The target is a bacterial nucleotide-binding protein.

Target sequence: MITSVDTNIILDLLIPGEPFSESSKVLLDRHLAKGKLIICEVVFAELAAGFPTEEELGCFLADTGMKVVSSNDRALFLAGSRWAEYSRRSARSRLLCGKCGHAFEVSCPECGTILGKRLHVLADFLIGAHALVQADCLLSRDLGLYRTYFADLKVVNSI

Starting binder sequence: SEEELEKRVEEIMKTLVEKGDKEAYKKFKEIYDSLNPEEQEIFLRLLRHRTMKYYRKEGEFKAFQ

The two are predicted to dock like this:
């Protein structure tokens, strides 16, 4: 069994006593016992932001049994296809306040261009497509994007 | 400052060693909630790195025993 791991599962492990940390450890341990844990290059890059050296990140991955498996052309094409669907459906999105949910638009004070939209970073589509093509499931705490644009992907979460 | 945030991270690590996970997380939340968004980002980066080094030394990550 090949299990892909999202960044949020891994980051849960790195805050002492974090409420999701124990369930994330249990999930990772069970899936490693069933086969392999992999991460795509996008997850590797996101982790690298928190590590001072490549050696430290490499040691962490070795210690946890996670291996980097780069996205193949099929995964990359699929990511682009699902992202294009998202972009088409989101062409008229607005910014949402994270506190109260109020929708609003922002314009550039120099040129008046409207800047407000909800964006899902292409990174999430790359992670989802990599897992769908090159793994059997994805471990993640976030289901929102994957529920809509990767309904064919098995997502296992720690919640 | 980042130096000041590093001191707060070491307070959390001391609490973890001396009092355990629950108290360390409580200390973390207290500090985190007192910071602005820019400081929160820096603090999380420092804490996660420091926590990784501690757990690696303690063998916590060795193939999720």
């Amino acid at each position: 069994m090949i299990t892909s791991v999202d960044t949020n599962i891994i980051l849960d492990l790195l805050i002492p006593g974090e409420p999701f940390s124990e369930s994330s450890k249990v999930l990772l341990d069970r899936h490693l016992a069933k086969g392999k844990l992999i991460i795509c290059e996008v997850v590797f890059a996101e982790l690298a932001a928190g590590f001072p050296t490549e050696e430290e990140l490499g040691c962490f991955l070795a210690d946890t049994g996670m291996k980097v498996v780069s996205s193949n052309d099929r995964a990359l094409f699929l990511a682009g296809s699902r992202w294009a669907e998202y972009s088409r459906r989101s062409a008229r999105s607005r910014l949402l306040c994270g506190k109260c949910g109020h929708a609003f638009e922002v314009s550039c004070p120099e040129c008046g261009t409207i800047l407000g939209k909800r964006l899902h970073v292409l990174a999430d589509f790359l992670i989802g497509a990599h897992a769908l093509v090159q793994a059997d499931c994805l471990l993640s705490r976030d289901l929102g994007l994957y529920r809509t644009y990767f309904a064919d992907l098995k997502v296992v979460n720690s919640i | 400052s980042e130096e000041e945030l590093e001191k707060r991270v070491e307070e959390i690590m001391k609490t973890l060693v001396e009092k355990g996970d629950k108290e360390a997380y409580k200390k973390f939340k207290e500090i985190y909630d007192s910071l602005n968004p820019e400081e929160q980002e820096i603090f999380l980066r420092l804490l996660r790195h420091r926590t990784m080094k501690y757990y690696r030394k303690e063998g916590e990550f060795k193939a999720f025993q």

All structures and binding effects described here are computed predictions, not laboratory measurements.

What does Arg45Phe+Leu47Ala+Ala63Met do to the starting binder? Its Leu47 rests on target Pro16, while Arg45 grazes target Ala49 and Gly50, and Ala63 grazes target Asp29.

Prediction: The variant is expected to be a much weaker binder, with no reliable bound structure. Less coverage of Pro16 may contribute, but the three effects cannot be separated.

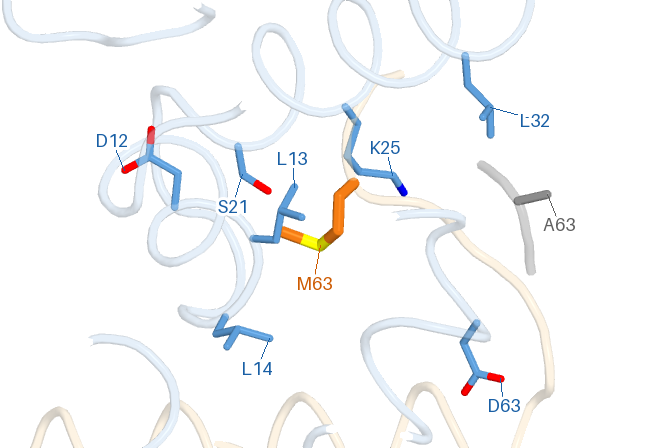
Ala63Met overlaid on the earlier pose near target Leu13, Lys25 and Leu32, with the old side chain gray, the new one orange and target residues blue. The close-ups each come from a single predicted structure, whose polar contacts are dashed; a bond that most other predictions lack is treated as absent in the text.

How does Arg48Asp fare alone? Arg48, in binder helix 3, lies against target Leu11, Leu14 and Ile15.

Prediction: Predicted binding is sharply reduced, and the binder's placement becomes uncertain. Arginine's long carbon chain can cover this nonpolar patch, whereas short aspartate probably brings a charge against it.

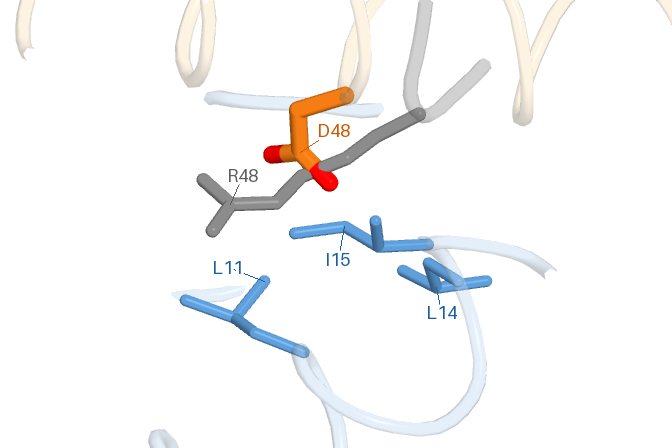
Arg48Asp beside target Leu11, Leu14 and Ile15.

What follows from Leu16Asp+His49Ala+Arg56Glu? Binder Leu16 touches target Pro16, His49 meets target Pro52 and hydrogen-bonds to target Glu56, and Arg56 touches target Cys59 and forms a salt bridge with target Asp63.

Prediction: The combination is far inferior by the score and yields no trustworthy complex. Added negative charge near an acidic surface is one plausible cause.

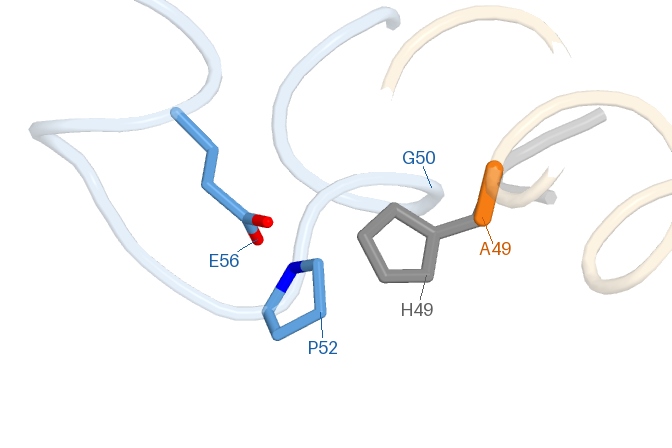
His49Ala overlaid on the earlier pose, with target Gly50, Pro52 and Glu56.

And Asp21Tyr+Arg56Glu+Phe61His? Binder Asp21 contacts target Gly17, Arg56 pairs with target Asp63, and Phe61 in helix 4 sits among target Leu14, Phe60, Asp63 and Thr64.

Prediction: This set is predicted to be strongly deleterious. No dependable pose emerges, though charge repulsion at binder position 56 and a more polar ring at 61 could both matter.

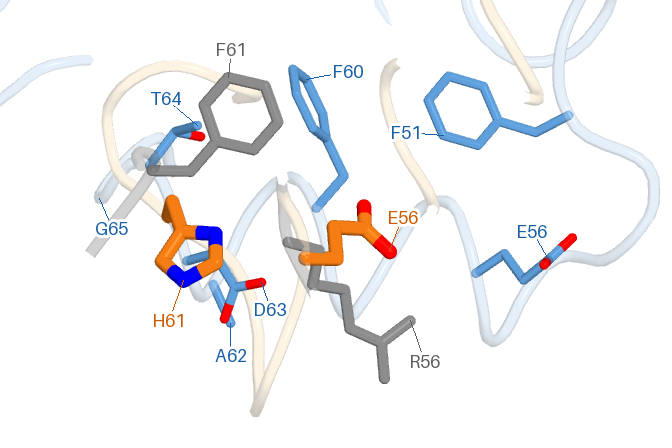
Phe61His and Arg56Glu overlaid on the earlier pose, near target Phe60, Asp63 and Thr64.

What is the effect of Leu16Phe+Arg45His+Lys53Leu? Leu16 in binder helix 1 meets target Pro16. Arg45 only brushes target Ala49 and Gly50, as Lys53 does target Glu56.

Prediction: The variant is predicted to bind far more weakly, and its docking is uncertain. Neither crowding at Pro16 nor the loss of two positive charges can be singled out.

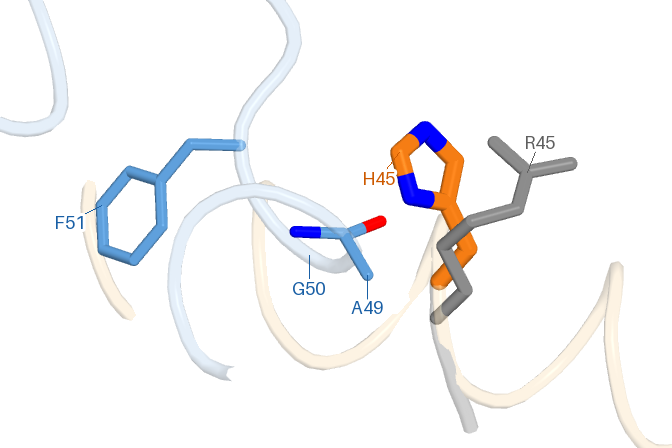
Arg45His with target Ala49, Gly50 and Phe51.

How does Tyr25Asp+Phe28Met+Arg56His compare? In binder helix 2, Tyr25 lines the target loop at Ile15, Gly17, Glu18 and Pro19, and Phe28 also meets Ile15. Binder Arg56 pairs with target Asp63.

Prediction: Predicted binding is greatly reduced, without a credible complex. Removing two rings from the loop may hurt, as may losing the salt bridge.

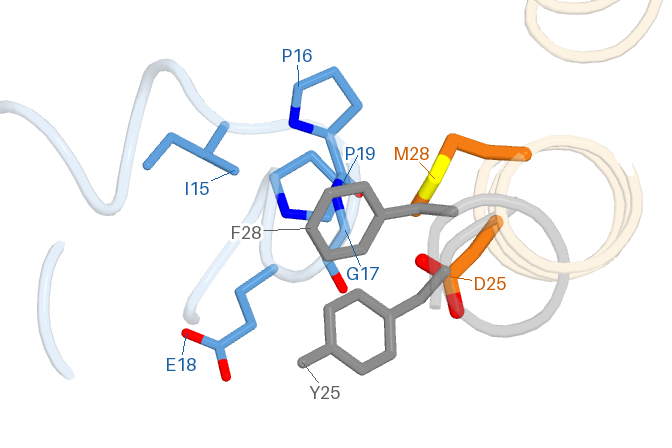
Tyr25Asp and Phe28Met along target Ile15 through Pro19.

What about Arg56Leu+Ala63Gly? Binder Arg56 contacts target Cys59 and Asp63, while Ala63 skims target Asp29.

Prediction: The pair is inferior by the score. Leu56 lies against target Cys59, Phe60 and Asp63 but cannot form a salt bridge. That loss, or glycine loosening helix 4, may outweigh the new packing.

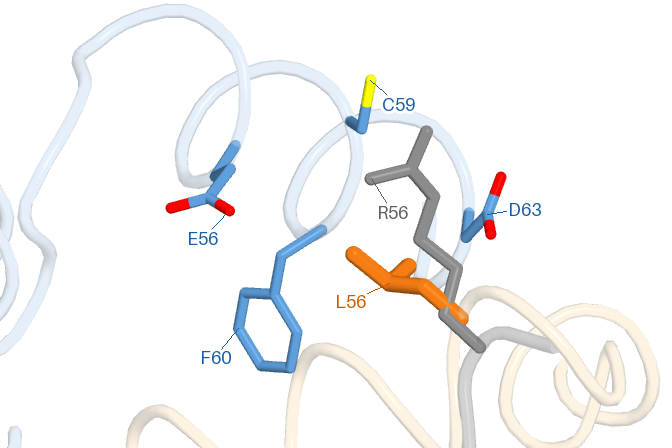
Arg56Leu with target Glu56, Cys59, Phe60 and Asp63.

What happens with Glu11Asp+Ser34Glu+Thr51Ile? Binder Glu11 and Ser34 make no lasting target contact. Thr51 in helix 3 touches target Leu14 and Pro16 and hydrogen-bonds to the Leu14 backbone.

Prediction: A weaker binder is expected. Ile51 keeps both neighbours but lacks the hydroxyl for the hydrogen bond, a likely cause, though it is not tested alone.

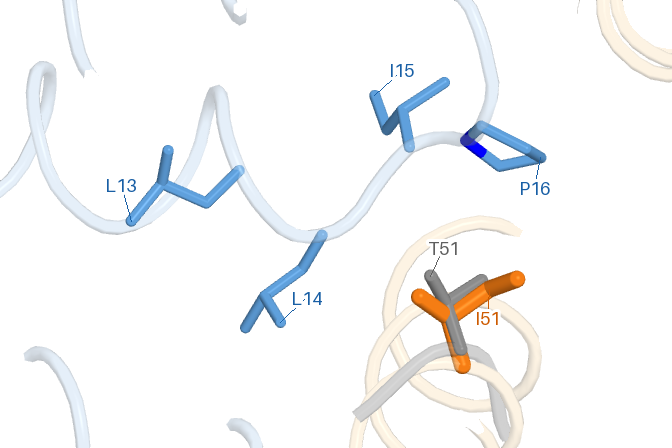
Thr51Ile beside target Leu13 through Pro16.

How does Glu60Tyr affect binding? Glu60, in binder helix 4, forms a salt bridge with target Lys25.

Prediction: Predicted binding is improved, and this variant replaces the start as the best design so far. Tyr60 lies against Lys25, and target Leu13 switches from binder Phe64 to Phe61. A ring along lysine's carbon chain may be worth more than the charge pair.

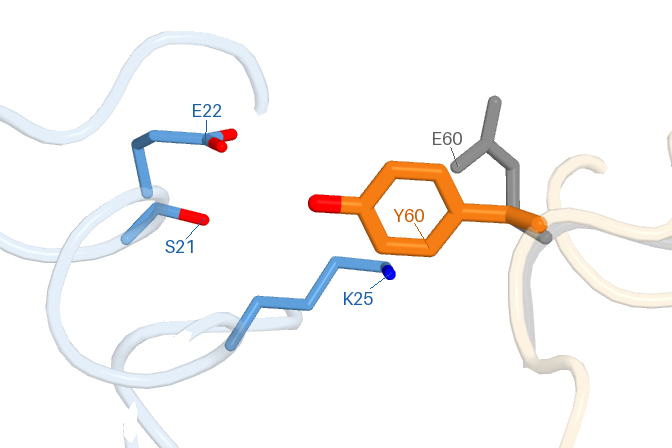
Glu60Tyr with target Ser21, Glu22 and Lys25.

With Tyr60 carried forward, what does Arg48Met+His49Tyr do? Binder Arg48 covers target Leu11, Leu14 and Ile15, and His49 engages target Pro52 and Glu56.

Prediction: The pair is predicted to be strongly deleterious. Met48 trades target Ile15 for Gly50, while Tyr49 keeps the Glu56 hydrogen bond and adds target Phe51. These contacts do not explain so large a drop.

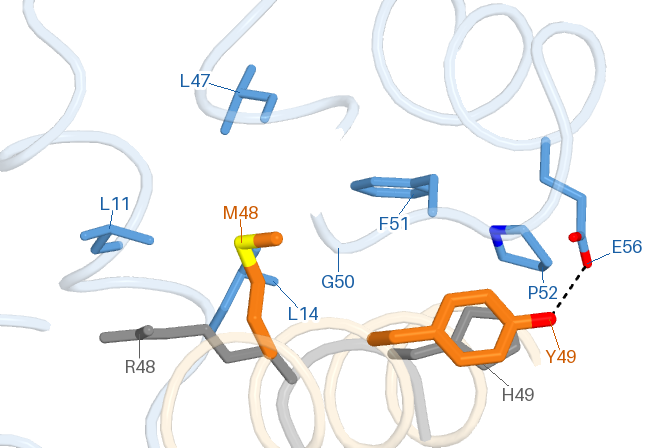
Arg48Met and His49Tyr near target Leu11, Leu14, Phe51 and Glu56.

What comes of Leu44Ile+Lys53Pro? Both sit in binder helix 3, lightly touching target Ile15 and Glu56, respectively.

Prediction: The variant is far inferior by the score. Ile44 still grazes Ile15, but Pro53 has no steady partner, binder His49 loses target Glu56, and binder Arg48 loses Ile15. Proline probably distorts this central helix.

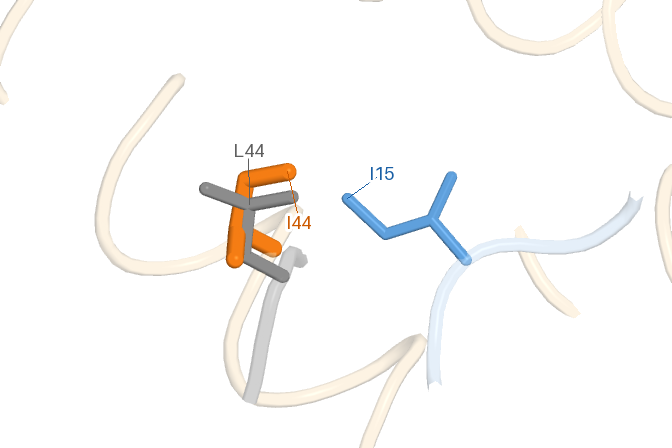
Leu44Ile next to target Ile15.

How does Phe28Leu+Arg56Tyr fare? Binder Phe28 leans on target Ile15, and Arg56 meets target Cys59 and pairs with Asp63.

Prediction: It is expected to be a much weaker binder, with no well-defined placement. Reduced coverage of Ile15 and the missing positive charge are both candidate causes.

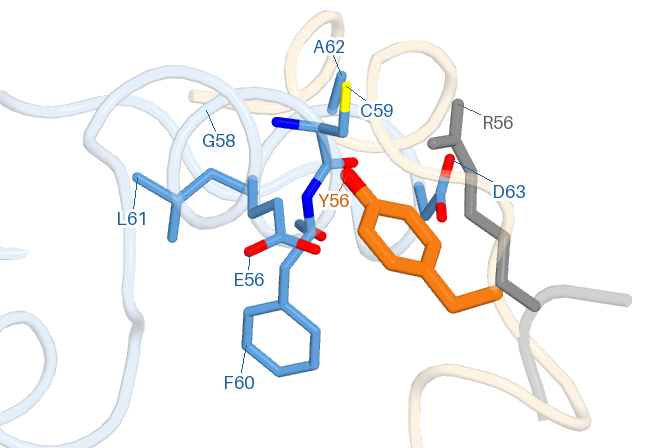
Arg56Tyr overlaid on the earlier pose, near target Cys59, Phe60 and Asp63.

What about Ala24Val+Lys53Arg+Tyr55Ile? All three binder residues make only glancing contacts: Ala24 with target Pro16, Lys53 with target Glu56, and Tyr55 with target Leu13 and Pro16.

Prediction: Predicted binding is severely reduced, and the complex cannot be modelled reliably. Such light original contacts leave the result unexplained.

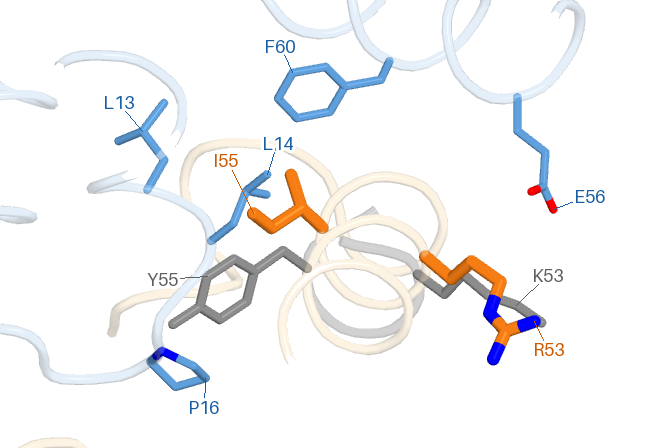
Tyr55Ile and Lys53Arg with target Leu13, Pro16 and Glu56.

What follows from His49Tyr+Met52Tyr+Ala63Asp? Binder His49 meets target Pro52 and Glu56, Met52 in helix 3 sits against target Leu14, Phe51 and Phe60, and Ala63 now shares a backbone hydrogen bond with target Asp63.

Prediction: The variant is predicted to bind more tightly, and all three substitutions are kept. Tyr49 adds target Phe51. Tyr52 leaves Leu14 but retains both phenylalanines and hydrogen-bonds to target Asp63 and the Phe60 backbone. The binder's new Asp63 only skims target Lys25 and Asp29. Rings that both pack and hydrogen-bond plausibly suit this mixed surface, although no single substitution can be credited.

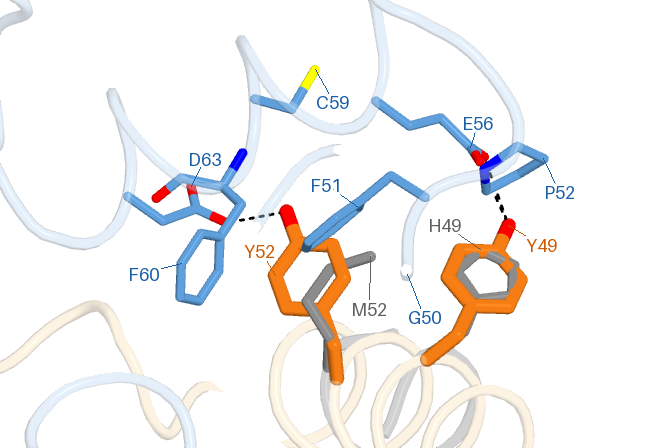
Met52Tyr and His49Tyr with target Phe51, Glu56, Phe60 and Asp63.

On this background, what does Ala24Asp do? Ala24, in binder helix 2, just reaches target Pro16.

Prediction: The substitution is predicted to be deleterious. Asp24 makes fuller contact with Pro16, but a charge beside that nonpolar ring probably sheds water without gaining a partner.

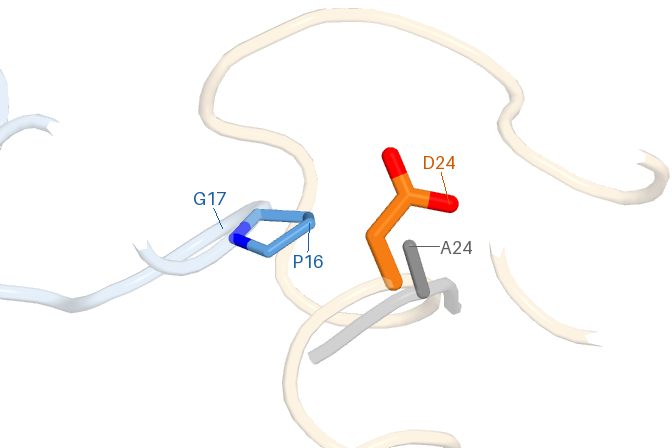
Ala24Asp beside target Pro16 and Gly17.

And Tyr52Glu? Binder Tyr52 contacts target Phe51 and Phe60, with hydrogen bonds to target Asp63 and the Phe60 backbone.

Prediction: The variant is predicted to bind much more weakly, and no convincing pose remains. Glutamate likely forfeits the aromatic packing while repelling target Asp63.

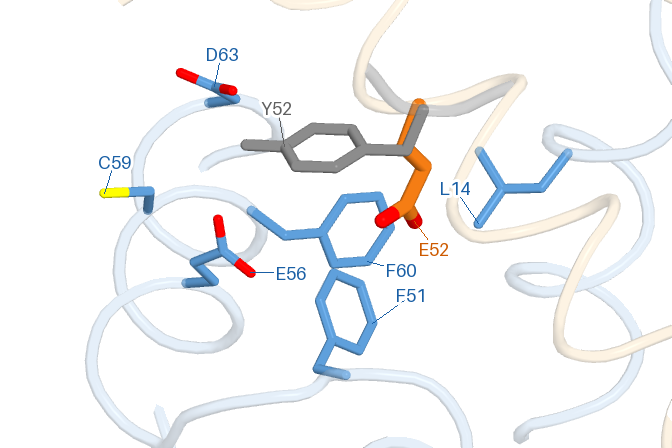
Tyr52Glu overlaid on the earlier pose, near target Phe51, Phe60 and Asp63.

How does Phe43Leu+Arg48Met compare? In binder helix 3, Phe43 has no persistent target contact, while Arg48 covers target Leu11, Leu14 and Ile15.

Prediction: The pair is superior by the score and becomes the best design so far. Met48 nestles among target Leu11, Leu14, Leu47, Gly50 and Phe51. Binder Leu44 and Thr51 pick up target Ile15, and binder Ile12 replaces Leu16 against target Pro16. Flexible, uncharged methionine seems suited to this nonpolar pocket. Yet Arg48Met+His49Tyr fared badly earlier, so context appears to matter, perhaps binder Tyr52 or Leu43.

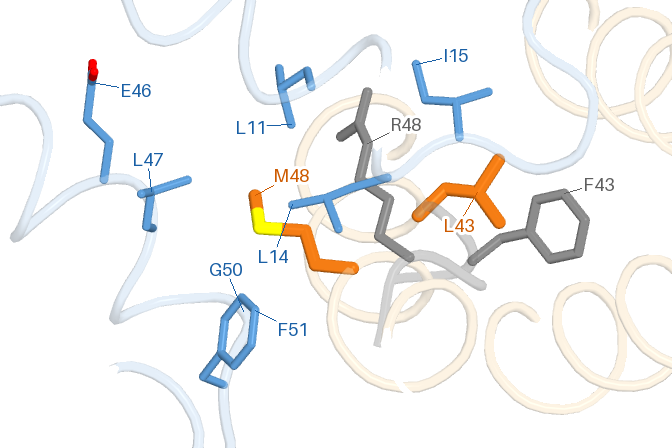
Arg48Met and Phe43Leu with target Leu11, Leu14, Leu47 and Phe51.

What is the effect of Tyr25Lys+Gln65Asn? Binder Tyr25 spans target Ile15, Gly17, Glu18 and Pro19, and the terminal Gln65 hydrogen-bonds to the backbone of target Ala62.

Prediction: Predicted binding is reduced. Lys25 in the binder keeps only Gly17 and Pro19, and Asn65 merely brushes target Leu32. Binder Tyr60 also loses hydrogen bonds to target Ser21 and Lys25. A narrower side chain on the loop and a shorter terminal amide may both contribute.

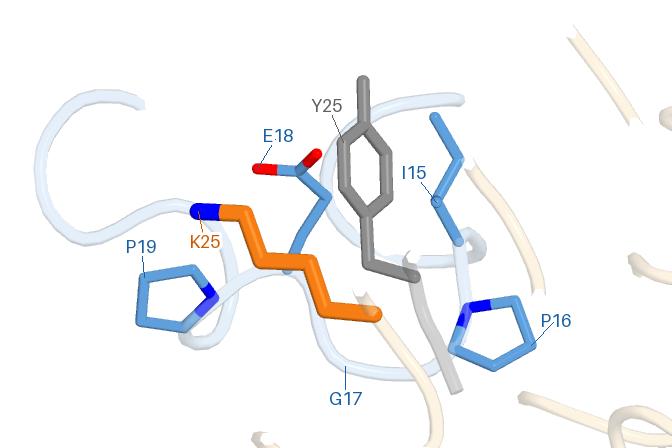
Tyr25Lys along target Ile15 through Pro19.

What happens with Met48Ile+Phe61Leu? Binder Met48 touches target Leu11, Leu14, Leu47, Gly50 and Phe51, and Phe61 touches target Leu13, Phe60 and Thr64.

Prediction: The variant is expected to be a weaker binder. Ile48 no longer reaches target Leu11 or Leu47, Leu61 only grazes target Asp63, and binder Tyr49 loses its hydrogen bond to target Glu56. Both replacements probably lack the reach to fill their sites.

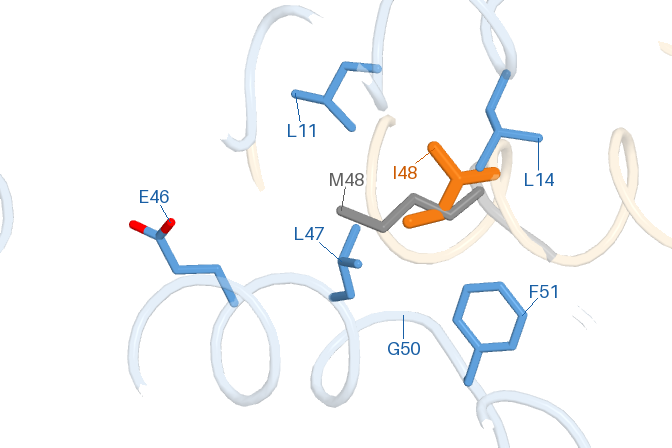
Met48Ile among target Leu11, Leu14, Leu47, Gly50 and Phe51.

The best design overall carries Phe43Leu+Arg48Met+His49Tyr+Met52Tyr+Glu60Tyr+Ala63Asp. It is far superior to the start by the score, and its interface is modelled with confidence.

Final sequence: SEEELEKRVEEIMKTLVEKGDKEAYKKFKEIYDSLNPEEQEILLRLLMYRTYKYYRKEGYFKDFQ

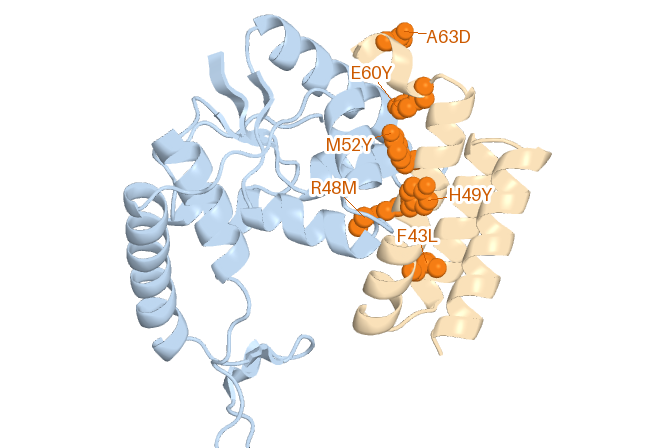
The final complex, with the target pale blue, the binder pale orange and side chains that differ from the start as orange spheres.

For this target, the predictions favor a nonpolar centre on binder helix 3, edged with hydrogen bonds. In the final context, that means flexible Met48 in the pocket around target Leu11 and Leu14, Thr51 bonding to the Leu14 backbone, and Tyr49 and Tyr52 against target Phe51, bonding to target Glu56 and Asp63, respectively. Rings are favored on both flanks: binder Tyr25 and Phe28 on the target loop that begins at Ile15, Tyr60 and Phe64 against target Lys25, and Phe61 against target Leu13 and Phe60. Binder Arg56, which ends up paired with target Glu56, seems worth keeping positive, although it is never changed alone.

The predictions disfavor acidic side chains at binder positions 24, 48 and 52, each tested singly. Combined substitutions also argue, less directly, against proline within helix 3, losing the Thr51 hydroxyl and shrinking the flanking aromatic residues.